Target, a DUF952 domain-containing protein from Cyanophyceae (possibly a single domain of it): MQIVFHIVARKETENRKSRAYYEPSSLLTEGFIHCSYLHQVCRVANLFYQGQTDLLLMEIDKTKIGCQVIDEDLYDSGETFPHVYGKIPWYAVIAVHEFPTNEDGTFNLPSSVVAK

Starting binder, a minibinder of 69 residues: SLREAVRERLREMSSSKGGRSSRRLRAYRSLLERILRTVEDPNVSEDDKVEKQEILEIFYRRWKELENQ

Predicted starting complex, target first:
């Protein structure tokens, strides 16, 4: 099983019961959904999401996404990230974890992810 | 300032309809918006803001190089 993660605001998951797909605005504005492999999650969170509250971490079975997933480095950072070029069916989402900040606004991997 | 320069350039791209923005340019725009947000967040420590400011400069410079291709 290949796993990718996606950082998301809770409000963007609230329509899960009524929709077959997760379809965030980044599909319109960027053309893809930005995901991370496990080892990339906290660095992304600390760089781009520091201080933000009420976030969740979606754990996604990459093999069930269905649309194209490209590991690419669009930022010339020296590191590739999995980008999903389409909406993600909710059945591909294995788990949704709480993703709280530490007291200083930084992130660690949730215990629910590490406990596996 | 660097932050004001980035802010102005992002504004210019927002107002440009039918632009020839490549997928890569749009991704850089989104990246810069995210970094700028954290640099300006009052809940982020000043030491962390210094680090993010340095990263903002690096990616802004790379973005400008991409636009000139």
């Amino acid at each position: 099983m290949q796993i990718v993660f996606h950082i998301v605001a809770r409000k963007e998951t609230e329509n899960r019961k009524s929709r077959a797909y997760y379809e965030p605005s980044s599909l319109l504005t960027e053309g893809f959904i930005h995901c991370s492999y496990l080892h990339q999650v906290c660095r992304v969170a600390n760089l781009f999401y520091q201080g933000q509250t009420d976030l969740l971490l979606m754990e996604i079975d990459k093999t069930k996404i269905g649309c194209q997933v490209i590991d690419e480095d669009l930022y010339d950072s020296g590191e590739t990230f999995p980008h999903v070029y389409g909406k993600i069916p909710w059945y591909a989402v294995i788990a949704v974890h709480e993703f709280p900040t530490n007291e200083d606004g930084t992130f660690n991997l949730p215990s629910s992810v590490v406990a596996k | 300032s660097l932050r004001e320069a980035v802010r102005e350039r992002l504004r210019e791209m927002s107002s440009s309809k039918g632009g020839r923005s490549s997928r890569r340019l749009r991704a850089y725009r989104s990246l810069l918006e995210r970094i700028l947000r954290t640099v300006e967040d009052p809940n982020v420590s000043e030491d962390d803001k210094v680090e993010k400011q340095e990263i903002l400069e690096i990616f802004y410079r790379r973005w400008k190089e991409l636009e000139n291709q």

The site on the target includes the helical residues T29, E30, N46, L47 and F48, the strand residue E72, and the loop residues H34, Y49, Q50, G51, Q52, L74, Y75, D76, Y85 and D104. Every structure and effect described here is a computed prediction for the binding interface, not a measurement. All mutations are in the binder, and the starting sequence, which cannot be placed on the target with confidence, is the first working design.

Round 1 is I35→Y + K52→F, in helices 2 and 3. Without a reliable pose, neither old residue has a known partner. It would seem that the pair leaves predicted affinity for the target lower. The placement stays uncertain with the aromatic side chains, so contacts cannot explain the result.

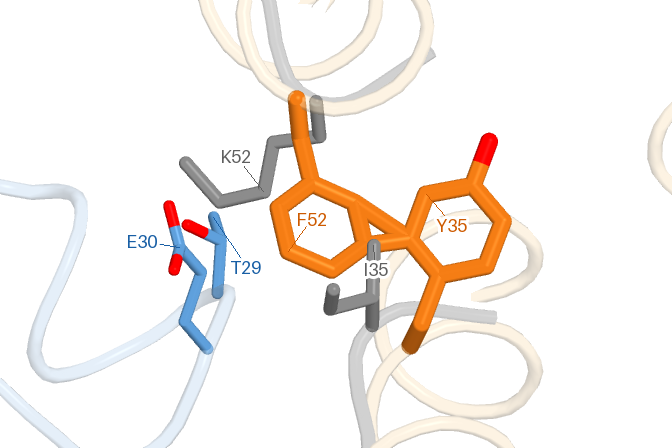
I35→Y + K52→F near target T29 and E30, with the old binder laid onto the new pose, old side chains in gray, new ones in orange and target residues in blue. In every panel, a dashed line is a polar contact in that particular model; some don't hold up in repeat predictions, and the text doesn't count them.

Round 2 changes the same lysine alone, K52→H. One would expect this variant to bind more weakly than the working design. Histidine is shorter and mostly uncharged, but there is still no trustworthy complex in which to judge that difference.

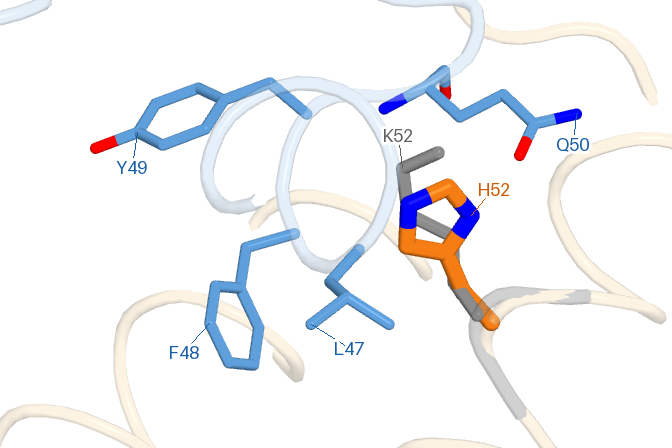
K52→H with target L47, F48, Y49 and Q50, the old binder laid onto the new pose.

Round 3 is R34→Q, at a helix 2 arginine whose contacts are likewise unknown. Seemingly, the variant's modelled affinity is lower than that of the working design. Glutamine can hydrogen bond but lacks the positive charge; whether that matters is unclear, since the binder remains unplaced.

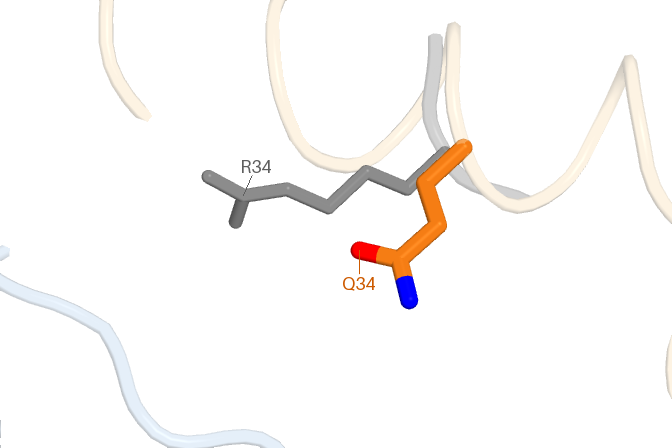
R34→Q, the old binder laid onto the new pose, with no target residue near enough to draw.

Round 4, R24→Y + R34→K, replaces two helix 2 arginines, neither with an established partner. In terms of predicted binding, this is a step backward. The pose is again too uncertain to offer a reason, and the starting sequence remains the working design.

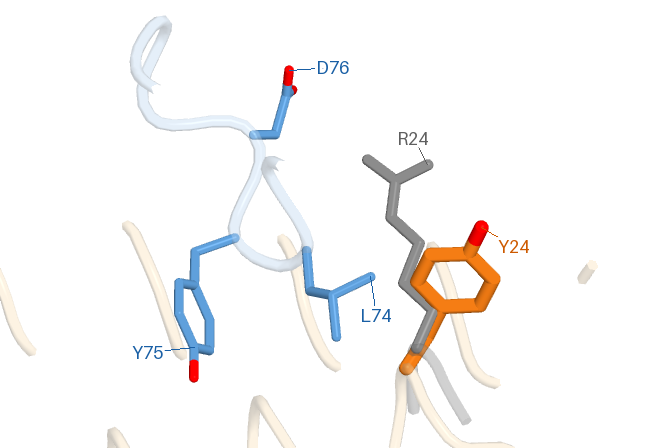
R24→Y with target L74, Y75 and D76.

Round 5 is T38→V, near the end of helix 2, where the threonine has no assignable contacts. The modelled complex is likely far tighter than with the working design. The binder now takes a credible pose, with V38 resting against target F48. Valine has nearly the shape of threonine but carries a methyl in place of the hydroxyl, which probably suits an aromatic neighbor by sparing the cost of burying a polar group. The mutation is carried forward.

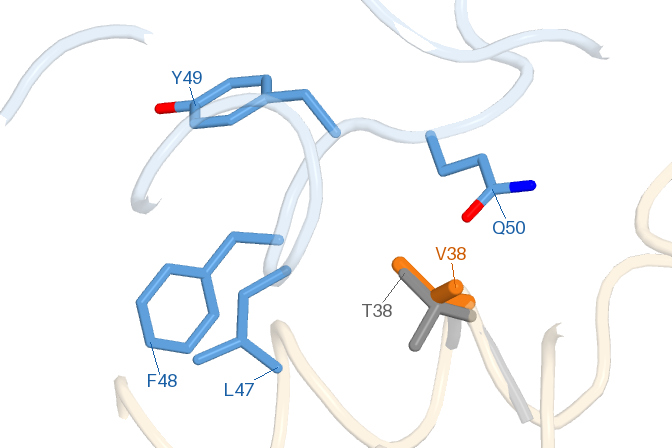
T38→V with target L47, F48, Y49 and Q50.

Round 6 is L31→F + D48→S. L31, in helix 2, lies against target F48 and Y75, while D48, in helix 3, hydrogen bonds to target Q50. Predicted effect on affinity: beneficial. F31 and S48 keep the same partners. Elsewhere, binder R24 gains a salt bridge to target D76, binder I35 reaches target L47, and binder R34 trades its salt bridge with target E30 for a hydrogen bond to target H34. Binder A27 loses target F32, and binder K52 its bond to target Q50. A phenyl ring may fit better against the target's aromatic pair, though the two mutations cannot be credited separately. Both join the working design.

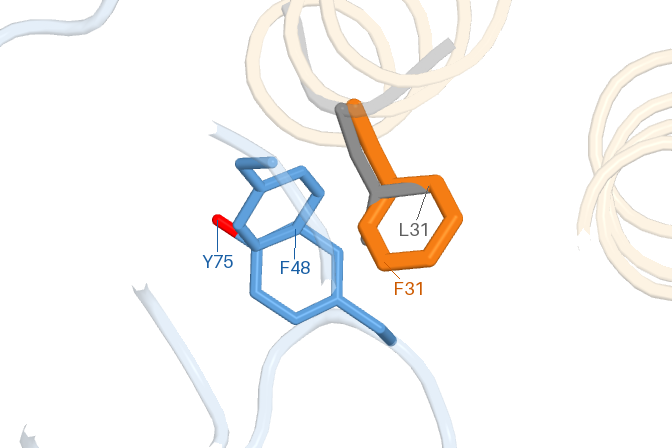
L31→F with target F48 and Y75.

Round 7 is Y28→M + R37→T, both in helix 2. Y28 leans on target Y75 and hydrogen bonds to its backbone and to target D76. R37 bonds to the backbone of target F48 and Q50 and lies along target Q52. It would seem that these mutations leave computed affinity much lower. M28 keeps only the nonpolar contact with Y75, and T37 has no lasting partner. The binder's R24 salt bridge and its R34 and R62 hydrogen bonds also go, despite new contacts from its A27, K52 and I55. Stripping polar anchors from two parts of the helix is the likely cause.

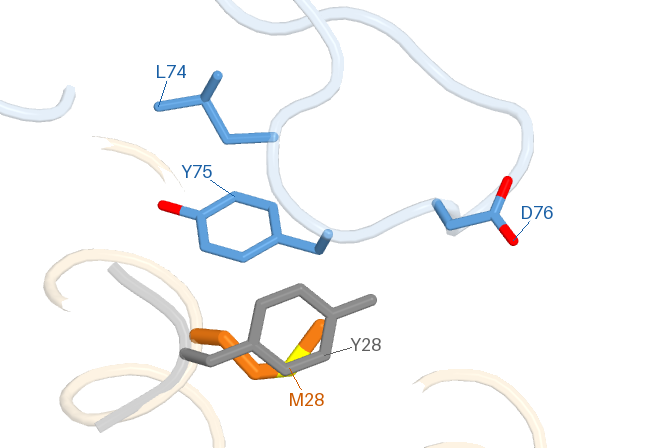
Y28→M with target L74, Y75 and D76.

Round 8, Y28→W, changes only the tyrosine that engages target Y75 and D76. One would expect the variant to bind far more weakly than the working design. W28 still meets Y75, but hydrogen bonds to the backbone of target L74 in place of tyrosine's partners. Binder R24 and R62 lose their backbone bonds to this target loop, and binder R34 shifts from target H34 to E30. An aromatic ring is evidently not enough: the bulkier indole probably cannot put a donor where the tyrosine hydroxyl sits.

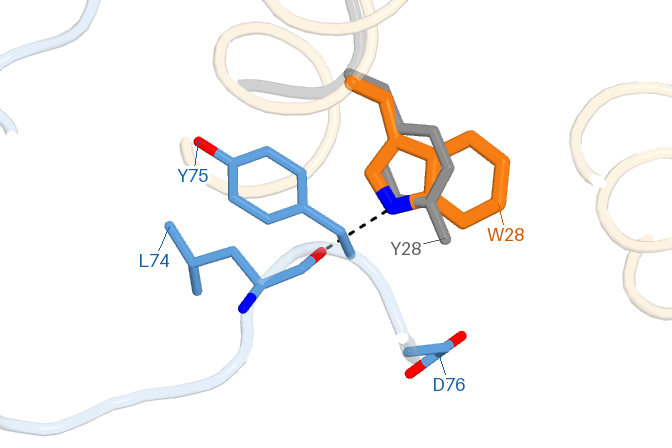
Y28→W with target L74, Y75 and D76.

Round 9 is R26→E + R62→M. R26, in helix 2, only grazes target T29 and E30, whereas R62, in helix 3, hydrogen bonds to the backbone of target Y75 and D76. Seemingly, the variant's predicted affinity is far below that of the working design. E26 makes no persistent contact, M62 merely rests on D76, and binder R24 loses its bond to the target L74 backbone. Methionine cannot replace arginine's hydrogen bond donors, which plausibly explains much of the loss, although added negative charge near target E30 may contribute.

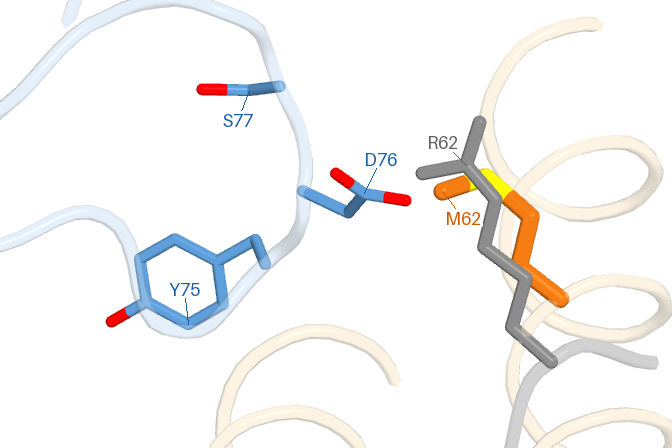
R62→M with target Y75, D76 and S77.

Round 10, Y28→L, returns to the tyrosine bonded to target D76 and the Y75 backbone. In terms of modelled binding, it is a step back from the working design. L28 touches Y75 without hydrogen bonding. Binder R24, S30 and R34 lose their polar links to target D76, E30 and H34 respectively, while new contacts, including a salt bridge from binder R34 to target E30, appear not to compensate. Methionine, tryptophan and leucine all retain contact with Y75 and all miss tyrosine's hydrogen bonds, which suggests the hydroxyl is important.

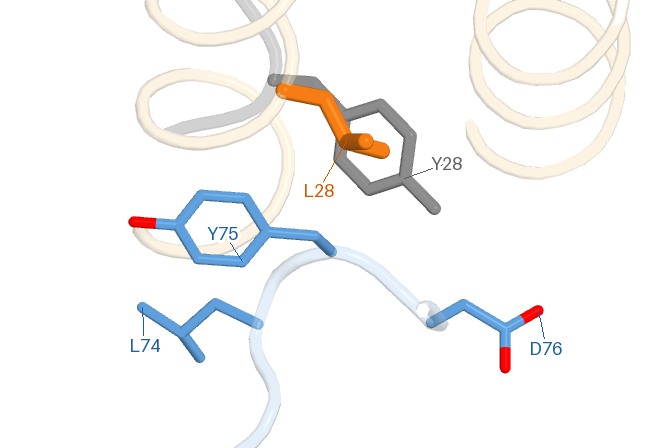
Y28→L with target L74, Y75 and D76.

Round 11 is S30→Y + K52→L. S30, in helix 2, sits against target E30 and hydrogen bonds to it; K52 bonds to the backbone of target N46 and lies across target L47. The predicted complex is likely looser than with the working design. Y30 covers target E30 and H34, and L52 keeps L47, but neither retains its hydrogen bond. Binder R34 and R37 lose theirs too, and binder E33 comes close to the like-charged target E30. The extra nonpolar contact seems a poor exchange for this polar network.

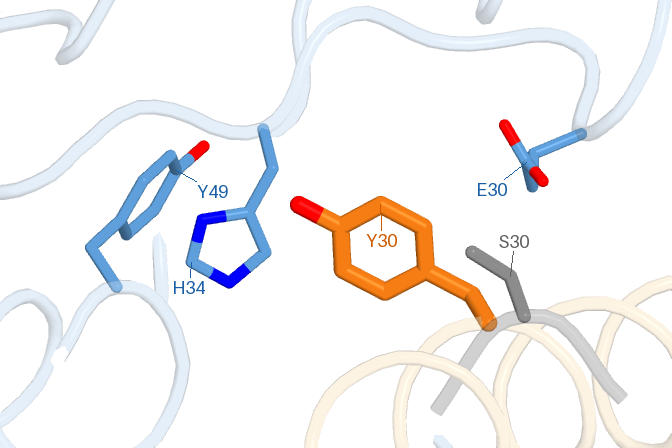
S30→Y with target E30, H34 and Y49.

Round 12 is F31→E, at the ring that contacts target F48 and Y75. Expected effect on affinity: strongly detrimental. The binder can no longer be positioned with confidence. A carboxylate is costly to bury against aromatic side chains, so this position is probably part of the hydrophobic center of the interface.

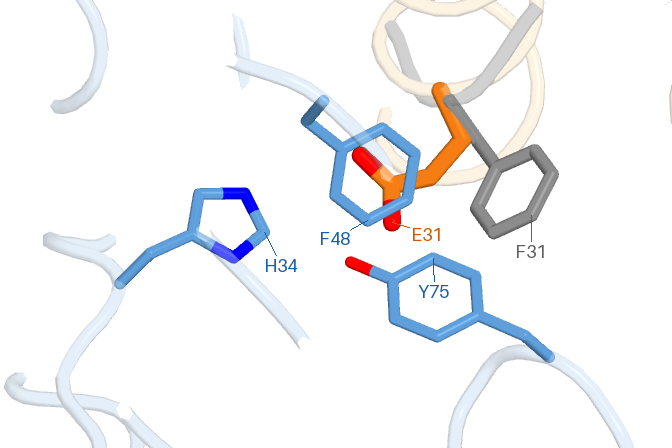
F31→E with target H34, F48 and Y75.

Round 13 is A27→M + D41→S. A27, in helix 2, nestles against target L74 and Y75, and D41, in the loop after that helix, brushes target Q50, G51 and Q52. It would seem that the pair lowers modelled affinity. M27 extends its contacts to target E30 and F32, S41 only skims G51, and binder N43 gains a bond to the G51 backbone. However, binder R24 and R37 lose their hydrogen bonds to the target backbone. The longer side chain may nudge the helix out of place, though the loop mutation could also be responsible.

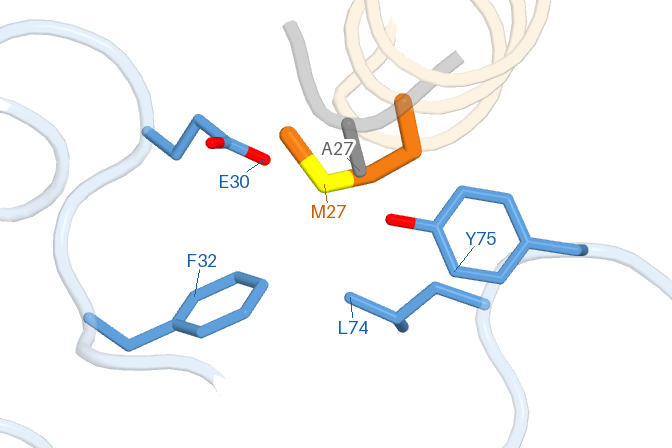
A27→M with target E30, F32, L74 and Y75.

Round 14 is R3→V + R7→K, in helix 1, where neither arginine has a consistent contact with the target. One would expect this variant to bind more tightly than the working design. V3 and K7 also stay clear of the target, and the only interface change is the loss of the bond from binder R24 to the target L74 backbone. The contacts do not explain the gain. Both mutations are carried forward.

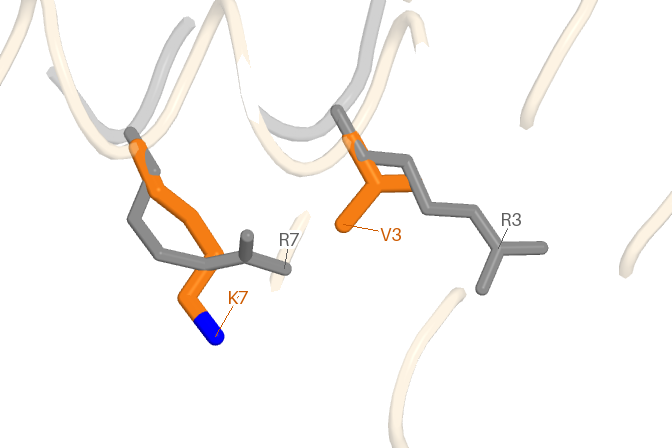
R3→V + R7→K, with no target residue near enough to draw.

Round 15 is F31→M + D41→M. F31 contacts target F48 and Y75, and D41 now rests on target G51. Seemingly, the variant's computed affinity is lower than that of the working design. M31 keeps both aromatic partners, and M41 touches G51 and adds target Q52. Binder R24, R34 and K52 gain polar contacts, but binder S30 loses its bond to target E30, I35 its contact with target L47, and R37 its bond to the target F48 backbone. A flexible methionine may seat the helix less well than a rigid ring, although its effect is not isolated.

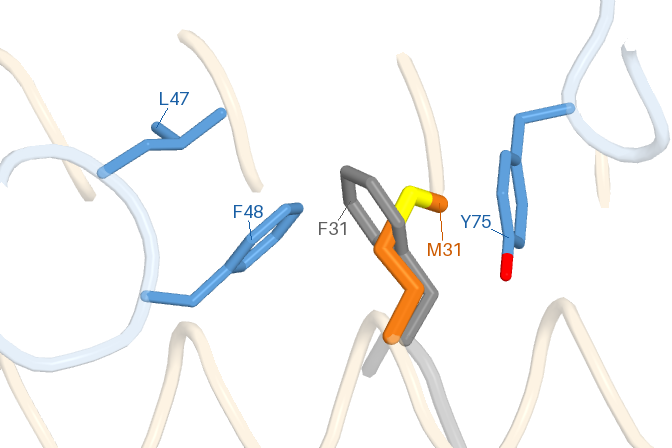
F31→M with target L47, F48 and Y75.

Round 16 is S16→T + R26→I. S16, in the loop before helix 2, has no regular partner, and R26 is only in glancing contact with target T29 and E30. In terms of predicted binding, this is neither a gain nor a loss. T16 stays away from the target, and I26 is as marginal as the arginine. Position 26 therefore seems not to need a positive charge, which fits with the loss in round 9 coming from R62→M or from the introduced glutamate. The working design is unchanged.

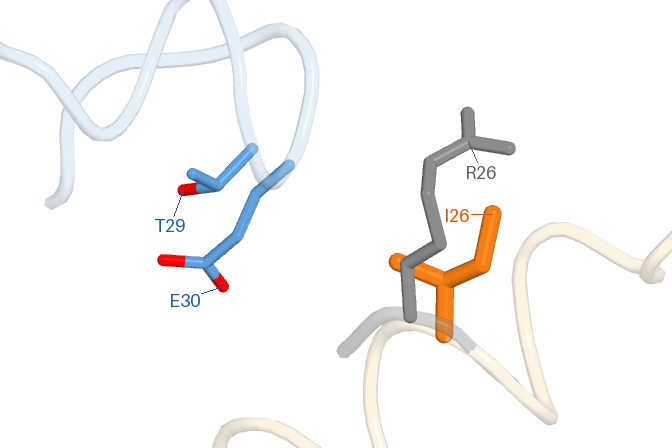
R26→I with target T29 and E30.

Round 17 is A27→E + I35→L, both in helix 2. A27 sits against target L74 and Y75, and I35 against target L47 and F48. The modelled complex is likely looser than with the working design. E27 touches target E30, F32 and L74 but leaves Y75, and its charge lies close to that of E30. L35 hardly reaches its partners, and binder R34 loses its bond to target H34. Repulsion and a poorer nonpolar fit could both contribute. As with methionine, a larger residue at 27 reaches further without an apparent benefit.

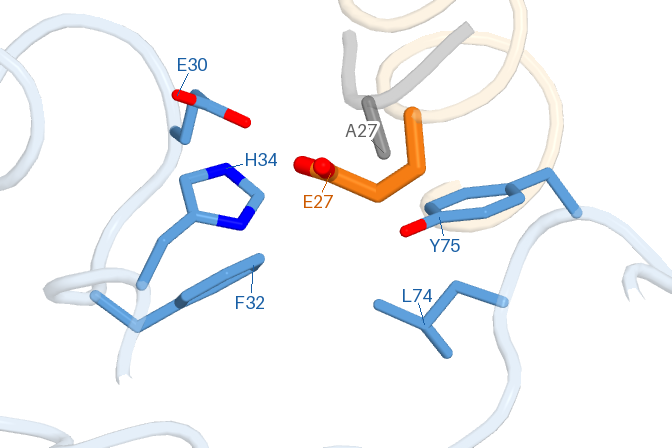
A27→E with target E30, F32, H34, L74 and Y75.

Round 18 is R24→D, at the arginine that forms a salt bridge with target D76. Predicted effect on affinity: detrimental. D24 has just a faint contact with target L74. A short acidic side chain cannot pair with an aspartate, so the missing salt bridge is the probable reason, and the arginine stays.

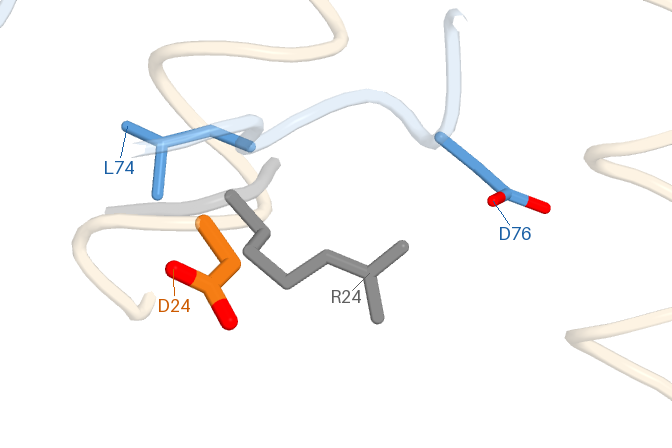
R24→D with target L74 and D76.

The best design overall carries R3→V + R7→K + L31→F + T38→V + D48→S. It has a confidently modelled interface and is predicted to bind far better than the start.

Its sequence: SLVEAVKERLREMSSSKGGRSSRRLRAYRSFLERILRVVEDPNVSEDSKVEKQEILEIFYRRWKELENQ

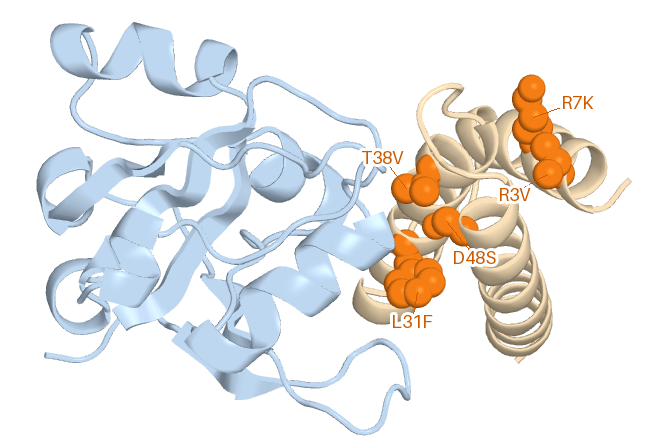
The whole final complex, with the target in pale blue, the binder in pale orange and the side chains that differ from the start as orange spheres.

For this target, the predictions favor a helix that lays a hydrophobic stripe over target L47, F48, L74 and Y75. On the binder, that means valine rather than threonine at 38, the clearest single gain, along with phenylalanine at 31, isoleucine at 35 and a small alanine at 27, though these last preferences rest mostly on paired mutations. Binder F59 adds contact with target Y75 from helix 3.

Around the stripe, the predictions favor well-placed polar groups. Binder Y28, R24 and R62 hold the target's Y75 and D76 loop, with tyrosine preferred at 28 over every replacement tried. Binder R37 and K52 bond to the target backbone between N46 and Q50, while binder S30, R34 and S48 bond to target E30, H34 and Q50 respectively. Binder R23, never mutated, pairs with target E72 and bonds to target Y85. Binder positions 16 and 26 appear more tolerant, and the gain from helix 1 remains unexplained. The models disfavor a carboxylate in the hydrophobic center, acidic residues facing target E30 or D76, and nonpolar replacements that keep a contact but give up its hydrogen bonds.